Substitutions in a nanobody against a YARHG domain

The target is a YARHG domain-containing protein from Butyrivibrio: MTEADLMWLSAQELTYARNEIYARHGFIFKSDELNEYFGSKSWYYPNPEFDGTLYGIEKSNALFIKDYQEKYNLQYKPN

The starting nanobody, numbered sequentially rather than by an antibody scheme: QVQLVESGGGLVQPGGSLRLSCAASGFTINFYAMGWYRQAPGKQRELVARFEPPDDEDYADSVKGRFTISGDNAKNTVYLQMNSLKPEDTAVYYCNAEGPLRRSGGRYENYWGQGTQVTVSS

Computed backbone of the complex, before any changes:
Amino acid sequence: MTEADLMWLSAQELTYARNEIYARHGFIFKSDELNEYFGSKSWYYPNPEFDGTLYGIEKSNALFIKDYQEKYNLQYKPN
Amino acid sequence: QVQLVESGGGLVQPGGSLRLSCAASGFTINFYAMGWYRQAPGKQRELVARFEPPDDEDYADSVKGRFTISGDNAKNTVYLQMNSLKPEDTAVYYCNAEGPLRRSGGRYENYWGQGTQVTVSS
Repeated sequence: MTEADLMWLSAQELTYARNEIYARHGFIFKSDELNEYFGSKSWYYPNPEFDGTLYGIEKSNALFIKDYQEKYNLQYKPN
Repeated sequence: QVQLVESGGGLVQPGGSLRLSCAASGFTINFYAMGWYRQAPGKQRELVARFEPPDDEDYADSVKGRFTISGDNAKNTVYLQMNSLKPEDTAVYYCNAEGPLRRSGGRYENYWGQGTQVTVSS
């Protein structure tokens, strides 16, 4: 993943892209906004056992997006 | 029975570092918002750092760049790494747990530790 992959995304789109990594493992969010967004996806399957721990490339990608958001002041706090 | 036990406080000179630990029992930290608050004598308790799963970190402006919250799910322990300490960081530091953060989880609770003293002085 590079900055070129992210440079056209808004703060909200970056937050959604980052949280999709967790959502694809079935992470159950506190945020009503994220639950509505991911809850509508046919690929989202809630997994109460998933604690949010990522490994390998998924961990690297989530951290890259988070660091990019911090570097460019592109934080978005979902409801 | 829920318990939060802080440790790692002490006396340190300005510019020094400390790492606080908060060992949790009775729940798993990875489903709670975990935080560090501090209270100096005669002042209100204030947020220092908060972590909301899966990866949201929030810091008071006065500590940004100097303090880092982190967790070790295997040890059920949350840390606060405090670098470049200043006299104004002197306070009792409290661990906080708020949750569980699952939408269909049990009763929502807010737990506090007893605190650990941090003193930054020459």

All structures and binding effects described here are computed predictions, not measurements.

1. The binder's Arg103, in CDR3, forms a salt bridge with target Asp32 and rests against target Asn35. Is p.Arg103Tyr predicted to favour binding or disfavour it? Neither, it seems. Tyrosine makes no lasting contact with the target, so the salt bridge appears dispensable. The starting design remains the incumbent, the best so far, on which the next variant is built.

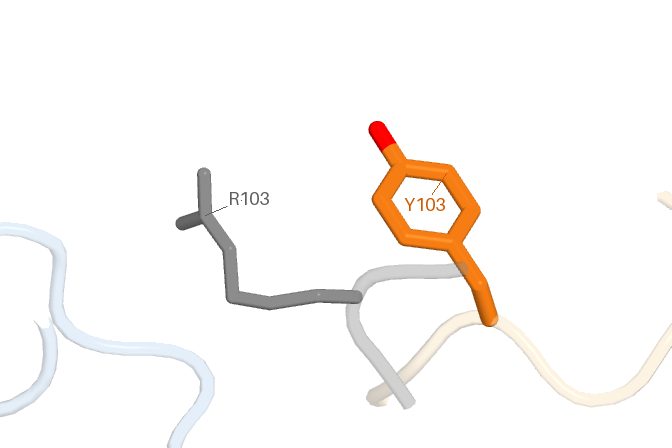
The site of p.Arg103Tyr, with the old binder overlaid on the new pose and no target residue near enough to draw; close-ups show old side chains gray, new ones orange and target residues blue. Throughout, dashed lines are the polar contacts of just the one model drawn; the description keeps to bonds found in a majority of the models.

2. In CDR1, the binder's Phe31 lies against target Phe50 and Asp51, while Arg50 in CDR2 sits near the like-charged target Lys30. Would p.Phe31Leu with p.Arg50Glu tighten or loosen the modelled grip? Loosen it, and both are dropped. The variant cannot be placed reliably on the target. Glutamate ought to suit a nearby lysine, so the lost aromatic ring is a suspect, but the effects cannot be separated.

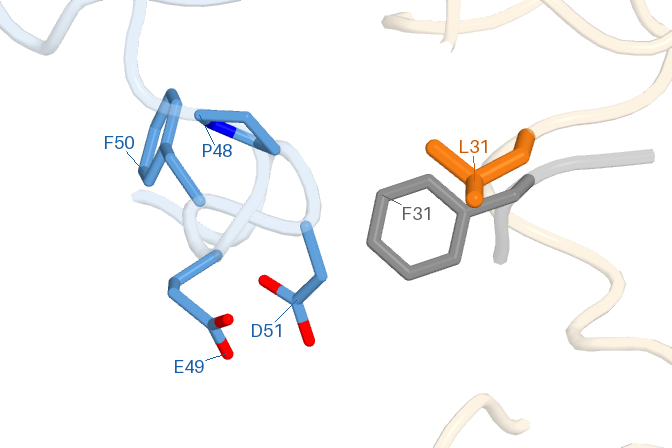
The substitution p.Phe31Leu beside target Pro48, Glu49, Phe50 and Asp51.

3. The binder's Leu101, in CDR3, leans on target Lys30. Suppose the budget covers only variants predicted to improve binding: does p.Leu101Tyr qualify? It does; predicted binding goes up, and this variant becomes the incumbent. Tyrosine meets the same lysine. Its flat ring may give the long side chain a broader resting surface and interact favourably with its positive charge.

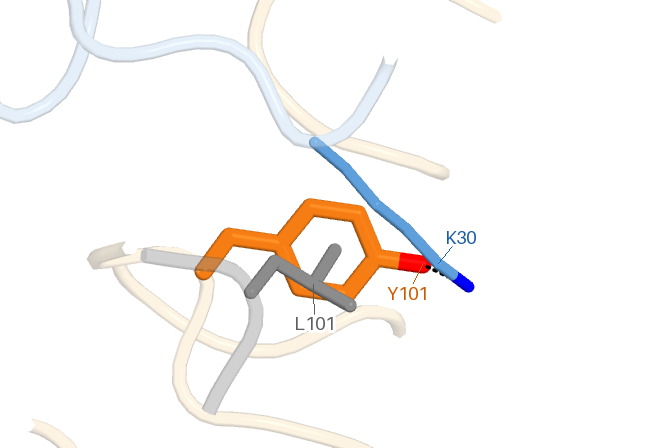
The substitution p.Leu101Tyr with target Lys30.

4. The binder's Phe31 now contacts target Asp51, and Asp58 in CDR2 just grazes target Lys77. Does p.Phe31Leu with p.Asp58Gln sacrifice predicted binding strength? Yes, a great deal, so the incumbent stands. No dependable binding geometry emerges. Leucine again features in a loss, although removing a negative charge near the lysine could also contribute.

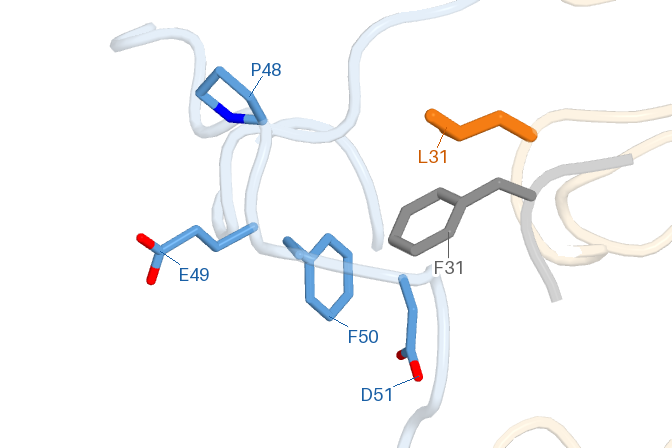
The substitution p.Phe31Leu near the target loop from Pro48 to Asp51.

5. The binder's Pro54, in CDR2, nestles among target Tyr22, Phe27 and Phe29, while Arg103 has no stable partner in this incumbent. Do p.Pro54Arg and p.Arg103Lys together favour or disfavour computed binding? They strongly disfavour it and are discarded. The arrangement of the complex becomes uncertain. Position 103 tolerated tyrosine earlier, so the likelier cause is a long, charged arginine replacing a compact ring in an aromatic patch.

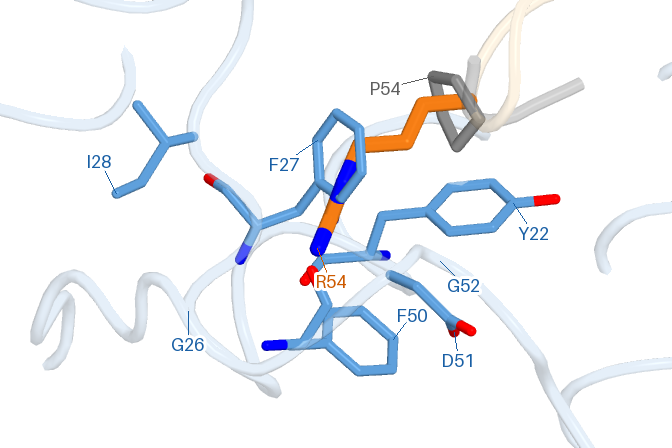
The substitution p.Pro54Arg overlaid on the earlier pose, with target residues including Tyr22, Phe27 and Ile28.

6. In CDR2, the binder's Glu57 forms a salt bridge with target Lys66; in CDR3, Arg102 brushes target Pro48 and Glu49. Would p.Glu57Arg with p.Arg102Lys be expected to tighten or loosen the hold? Loosen it, leaving the incumbent in place. Lys102 settles against target Pro48 and hydrogen-bonds to its backbone, but Arg57 puts a positive charge beside target Lys66. The binder's Asp56 also loses its salt bridge to target Arg18. Turning attraction into repulsion plausibly outweighs the new contact.

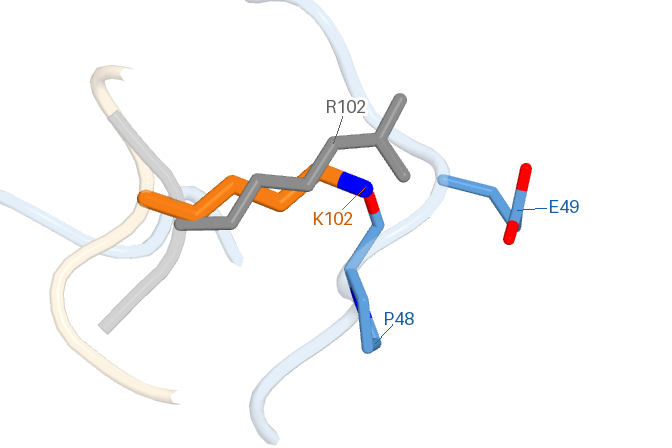
The substitution p.Arg102Lys with target Pro48 and Glu49.

7. The binder's Ala33, in CDR1, has no regular target contact, and Asp56 in CDR2 pairs with target Arg18. If only a predicted gain earns a place, does p.Ala33Glu with p.Asp56Gln qualify? It qualifies; computed binding rises, and both substitutions are carried forward. Glu33 lies along target Lys30 and forms a salt bridge with it, while Gln56 rests against target Lys77. Giving Lys30 an acidic partner is an appealing explanation, though either substitution could be responsible.

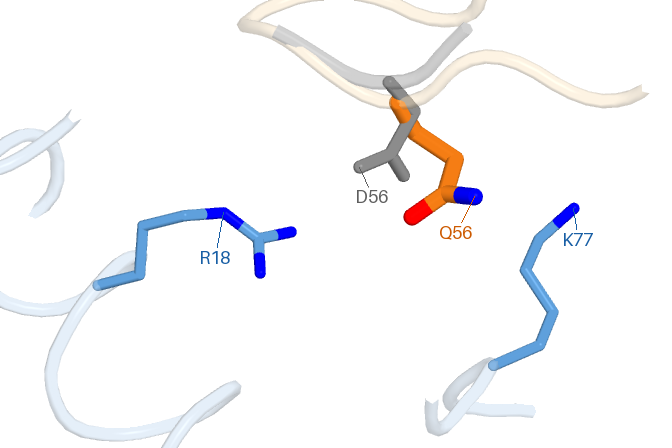
The substitution p.Asp56Gln with target Arg18 and Lys77.

8. In the new incumbent, Arg102 of CDR3 lies against target Ile28. Does p.Arg102Tyr sacrifice modelled binding strength? No, strength is roughly preserved, but without a gain the incumbent keeps its arginine. Tyrosine finds no consistent partner, which suggests that the contact with the isoleucine contributes little.

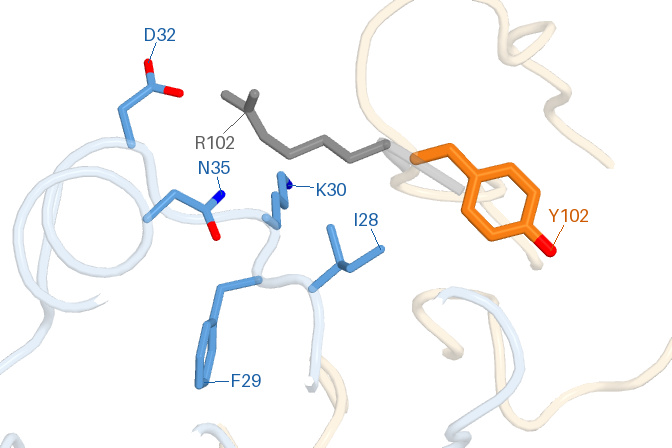
The substitution p.Arg102Tyr with target Ile28, Phe29, Lys30, Asp32 and Asn35.

9. The binder's Pro53, in CDR2, only skims target Phe27, and Arg102 still meets target Ile28. Is p.Pro53Tyr with p.Arg102His predicted to favour binding or disfavour it? It disfavours it heavily, and neither is kept. Both new rings lie against target Phe27. However, the binder's Asn30 loses its close fit with target Asp51, and its Glu33 and Glu52 lose theirs with target Lys30, which the like-charged Arg50 now approaches. Crowding around the phenylalanine may unsettle the surrounding interface.

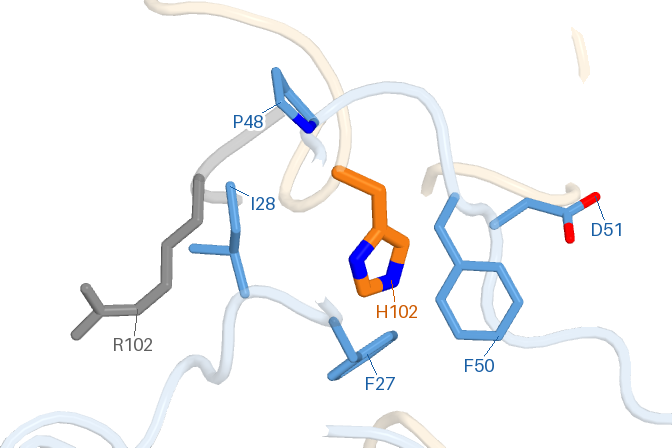
The substitution p.Arg102His, with the old binder overlaid on the new pose, near target Phe27, Ile28 and Pro48.

10. The binder's Asp55, in CDR2, fits against target Arg18 and Tyr22, making a salt bridge to the arginine and a hydrogen bond to the tyrosine. It also has a backbone hydrogen bond with target Lys66. Would p.Asp55Glu tighten or loosen the predicted grip? Loosen it greatly, so aspartate stays. The model no longer settles on a trustworthy complex. Glutamate keeps the charge but is a methylene longer, suggesting that this site demands exact reach as well.

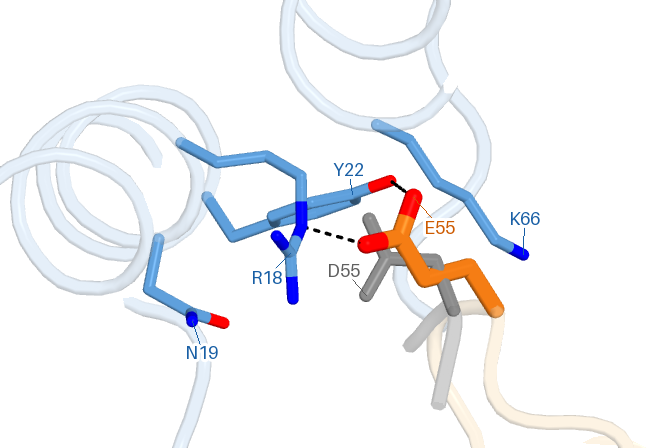
The substitution p.Asp55Glu with target Arg18, Asn19, Tyr22 and Lys66.

11. The binder's Phe31 rests on target Phe50 and Asp51, and Gln56 on target Lys77. With room only for predicted improvements, does p.Phe31Thr with p.Gln56Asp make the cut? It doesn't; computed binding falls sharply. Thr31 has no sustained contact. The restored Asp56 forms a salt bridge with target Lys77, but the binder's Asp58 loses its own, and Arg102 leaves target Ile28. The lysine seems merely to swap partners, while the small threonine probably cannot cover the loop as phenylalanine does.

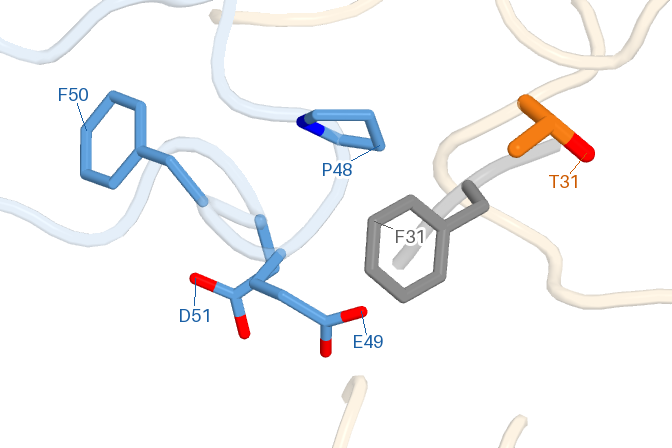
The substitution p.Phe31Thr with target Pro48, Glu49, Phe50 and Asp51.

12. The binder's Pro54 occupies the patch formed by target Tyr22, Phe27 and Phe29, and Tyr101 supports target Lys30. Does p.Pro54Arg with p.Tyr101Trp cost predicted binding strength? Yes, severely, and the incumbent is unchanged. The binder's placement is unresolved. Arginine at 54 has now accompanied a large loss with different partners, making it the likelier culprit and leaving tryptophan at 101 unjudged.

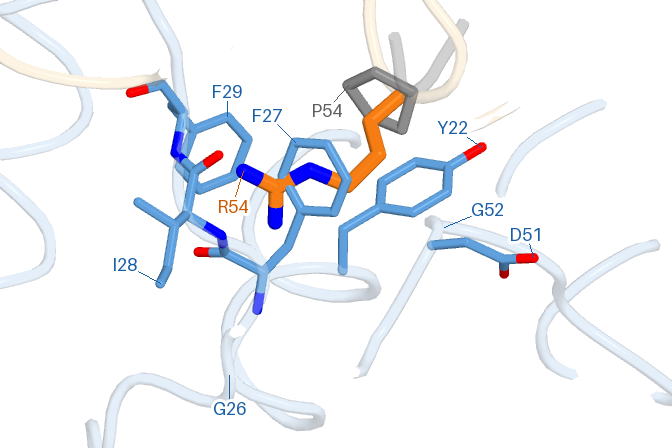
The substitution p.Pro54Arg overlaid on the earlier pose, with target residues including Tyr22, Phe27 and Phe29.

13. Within CDR2, Pro53 lightly touches target Phe27, and Glu57 pairs with target Lys66. Do p.Pro53Trp and p.Glu57Ala favour or disfavour modelled binding? They disfavour it by a wide margin and are set aside. There is no reliable complex to inspect. Alanine cannot make the salt bridge, and a rigid tryptophan may be hard to accommodate; either or both could explain the loss.

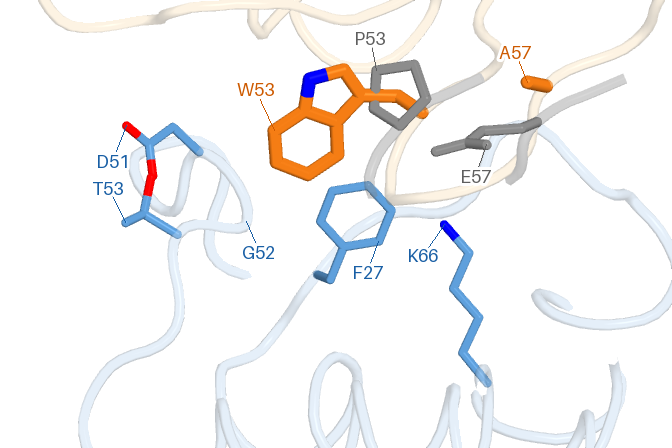
The substitutions p.Pro53Trp and p.Glu57Ala, with target residues including Phe27, Asp51 and Lys66.

14. The binder's Asp55 ties CDR2 to target Arg18, Tyr22 and Lys66. Would p.Asp55Trp tighten or loosen the computed hold? Loosen it drastically, so it is not adopted. No credible docked arrangement is found. Tryptophan could in principle stack with arginine or tyrosine, but it lacks the carboxylate and is probably too bulky for a site that does not even accept glutamate.

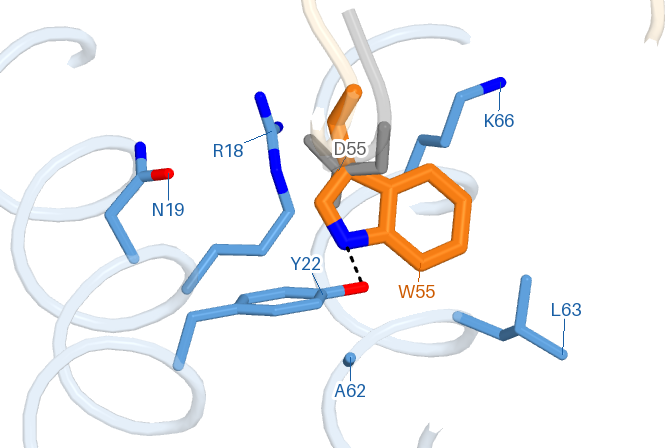
The substitution p.Asp55Trp, with target residues including Arg18, Asn19, Tyr22 and Lys66.

15. The binder's Pro54 sits among target Tyr22, Phe27 and Phe29, and Arg102 beside target Ile28. Does p.Pro54Ile with p.Arg102Tyr qualify as a predicted improvement? It doesn't; expected binding drops steeply, and both are left behind. How the variant would sit is unclear. Since p.Arg102Tyr alone was neutral in this same incumbent, isoleucine is the probable cause. Being nonpolar seems insufficient at 54, where proline's shape or its restraint on the backbone may matter.

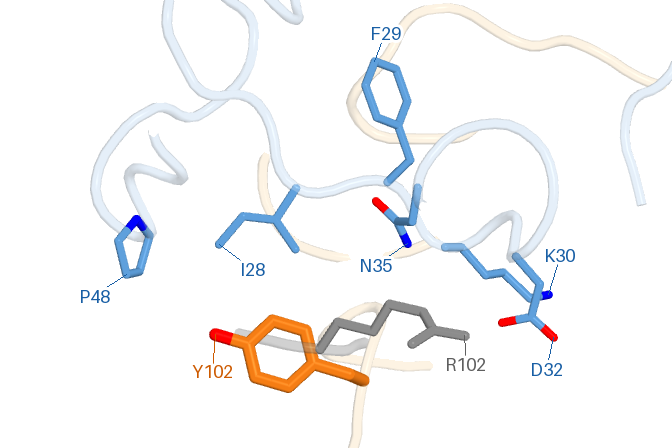
The substitution p.Arg102Tyr overlaid on the earlier pose, with target residues including Ile28, Lys30 and Pro48.

16. In CDR1, Asn30 touches and hydrogen-bonds to target Asp51, while Phe31 covers target Phe50 and Asp51. Does p.Asn30Asp with p.Phe31Leu give up predicted binding strength? Yes, and the incumbent holds. Asp30 still touches target Asp51, but like charges now face each other without the hydrogen bond, and Leu31 moves to target Phe27. Elsewhere, the binder's Glu57 presses against target Lys66 while nearing the acidic Glu70, and Arg102 leaves target Ile28. Both substitutions plausibly weaken the hold on the Asp51 loop.

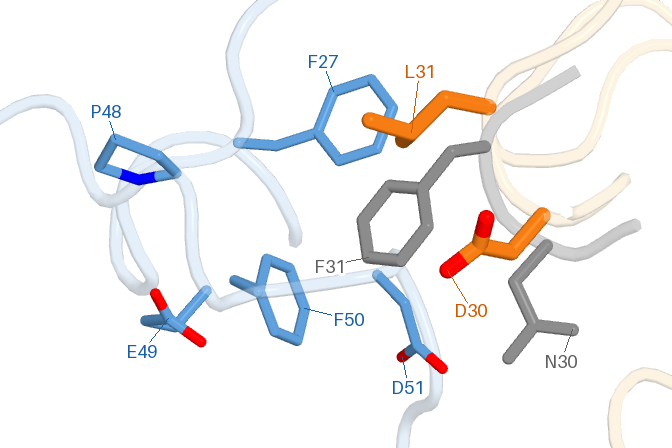
The substitutions p.Asn30Asp and p.Phe31Leu, with target residues including Phe27, Phe50 and Asp51.

17. The binder's Asp55 offers its carboxylate to target Arg18 and Tyr22. Is p.Asp55Lys predicted to favour binding or disfavour it? It disfavours it profoundly and is rejected. The variant has no well-defined position on the target. Lysine would bring positive charge toward target Arg18 and Lys66, probably adding repulsion to the poor fit inferred for the other replacements.

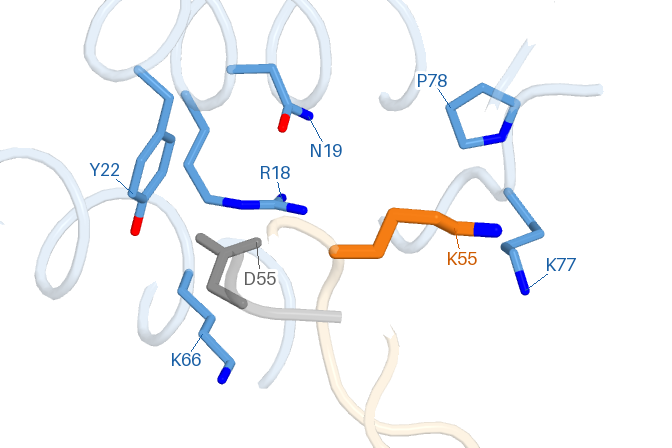
The substitution p.Asp55Lys overlaid on the earlier pose, with target residues including Arg18, Tyr22 and Lys66.

18. The binder's Pro53 makes glancing contact with target Phe27, and Tyr108 in CDR3 has no persistent target partner. Would p.Pro53Arg with p.Tyr108Gly tighten or loosen the modelled grip? Tighten it greatly, and this variant becomes the incumbent. The binder shifts, with Arg53 lying against target Phe27 and hydrogen-bonding to the backbone of target Asp51, while Gly108 stays off the interface. The binder's Glu98 gains a salt bridge to target Lys30, although Glu33 and Glu52 no longer press against that lysine and Arg50 comes near it. Arg102 moves from target Ile28 to Pro48. A flexible arginine may reach the backbone where aromatic rings cannot, and glycine may let CDR3 resettle, but neither is tested alone.

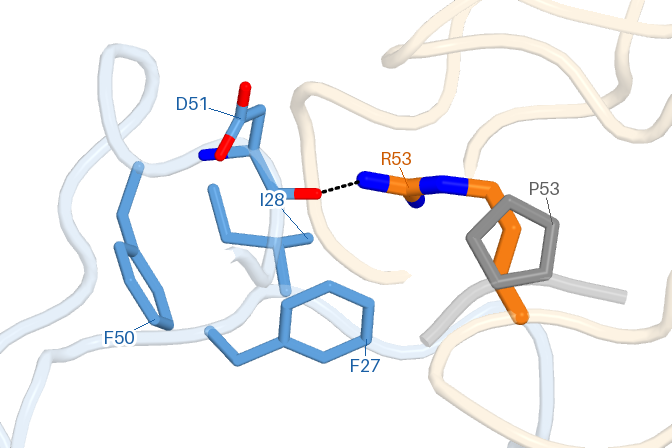
The substitution p.Pro53Arg with target Phe27, Ile28, Phe50 and Asp51.

19. In this incumbent, Asp55 retains its links to target Arg18, Tyr22 and Lys66. If the budget stretches only to predicted gains, does p.Asp55Arg qualify? It doesn't; computed binding plunges, and the incumbent stays. The complex cannot be modelled with any assurance. Like every replacement tried here, arginine is larger than aspartate, and it would also confront target Arg18 with its own charge.

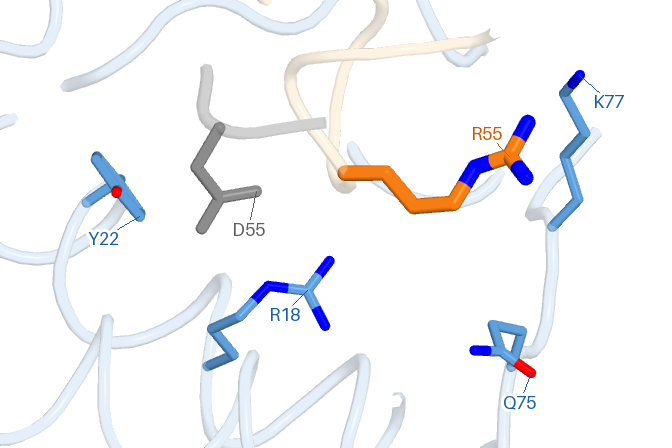
The substitution p.Asp55Arg overlaid on the earlier pose, with target Arg18, Tyr22, Gln75 and Lys77.

The best design overall is variant 18, carrying p.Ala33Glu, p.Pro53Arg, p.Asp56Gln, p.Leu101Tyr and p.Tyr108Gly. It is predicted to bind far better than the start, with a confidently modelled interface.

Its sequence is: QVQLVESGGGLVQPGGSLRLSCAASGFTINFYEMGWYRQAPGKQRELVARFERPDQEDYADSVKGRFTISGDNAKNTVYLQMNSLKPEDTAVYYCNAEGPYRRSGGRGENYWGQGTQVTVSS

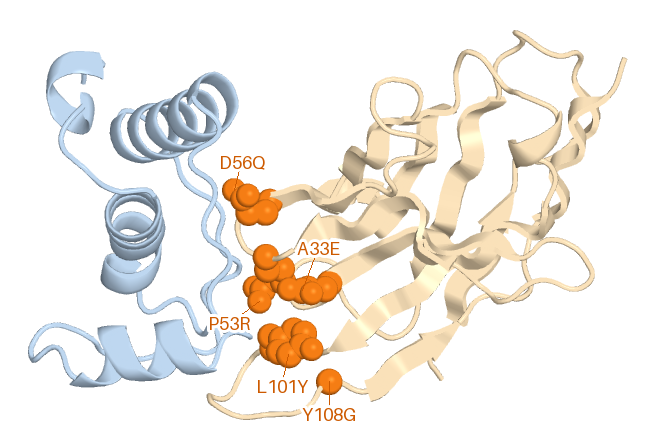
The whole final complex, with the target pale blue, the binder pale orange and side chains that differ from the start as orange spheres.

The predictions favour a binder anchored by CDR2: a short, acidic aspartate at 55 for target Arg18 and Tyr22, and proline at 54 against target Tyr22 and Phe27. Arginine at 53, obtained together with glycine at 108, links target Phe27 to the Asp51 backbone. In CDR1, they favour a neutral hydrogen-bonding asparagine at 30 and an aromatic phenylalanine at 31 for the target loop from Glu49 to Asp51, though neither is varied alone.

The target's lysines appear to want acidic partners: binder Glu33 and Glu98 for Lys30, Glu57 for Lys66, and Glu52 and Asp58 for Lys77. Tyrosine at 101 also suits target Lys30 better than leucine does. Positions 102 and 103 tolerate tyrosine in the designs where it is tried alone, although Arg102 ends up engaging target Pro48 and Glu49.

The predictions argue most firmly against enlarging Asp55, even with its charge preserved, or replacing Pro54. Less conclusively, because these come in pairs, they warn against large aromatic rings at 53, smaller side chains at 31, an acid at 30 facing target Asp51, and giving up the acid at 57 that meets target Lys66.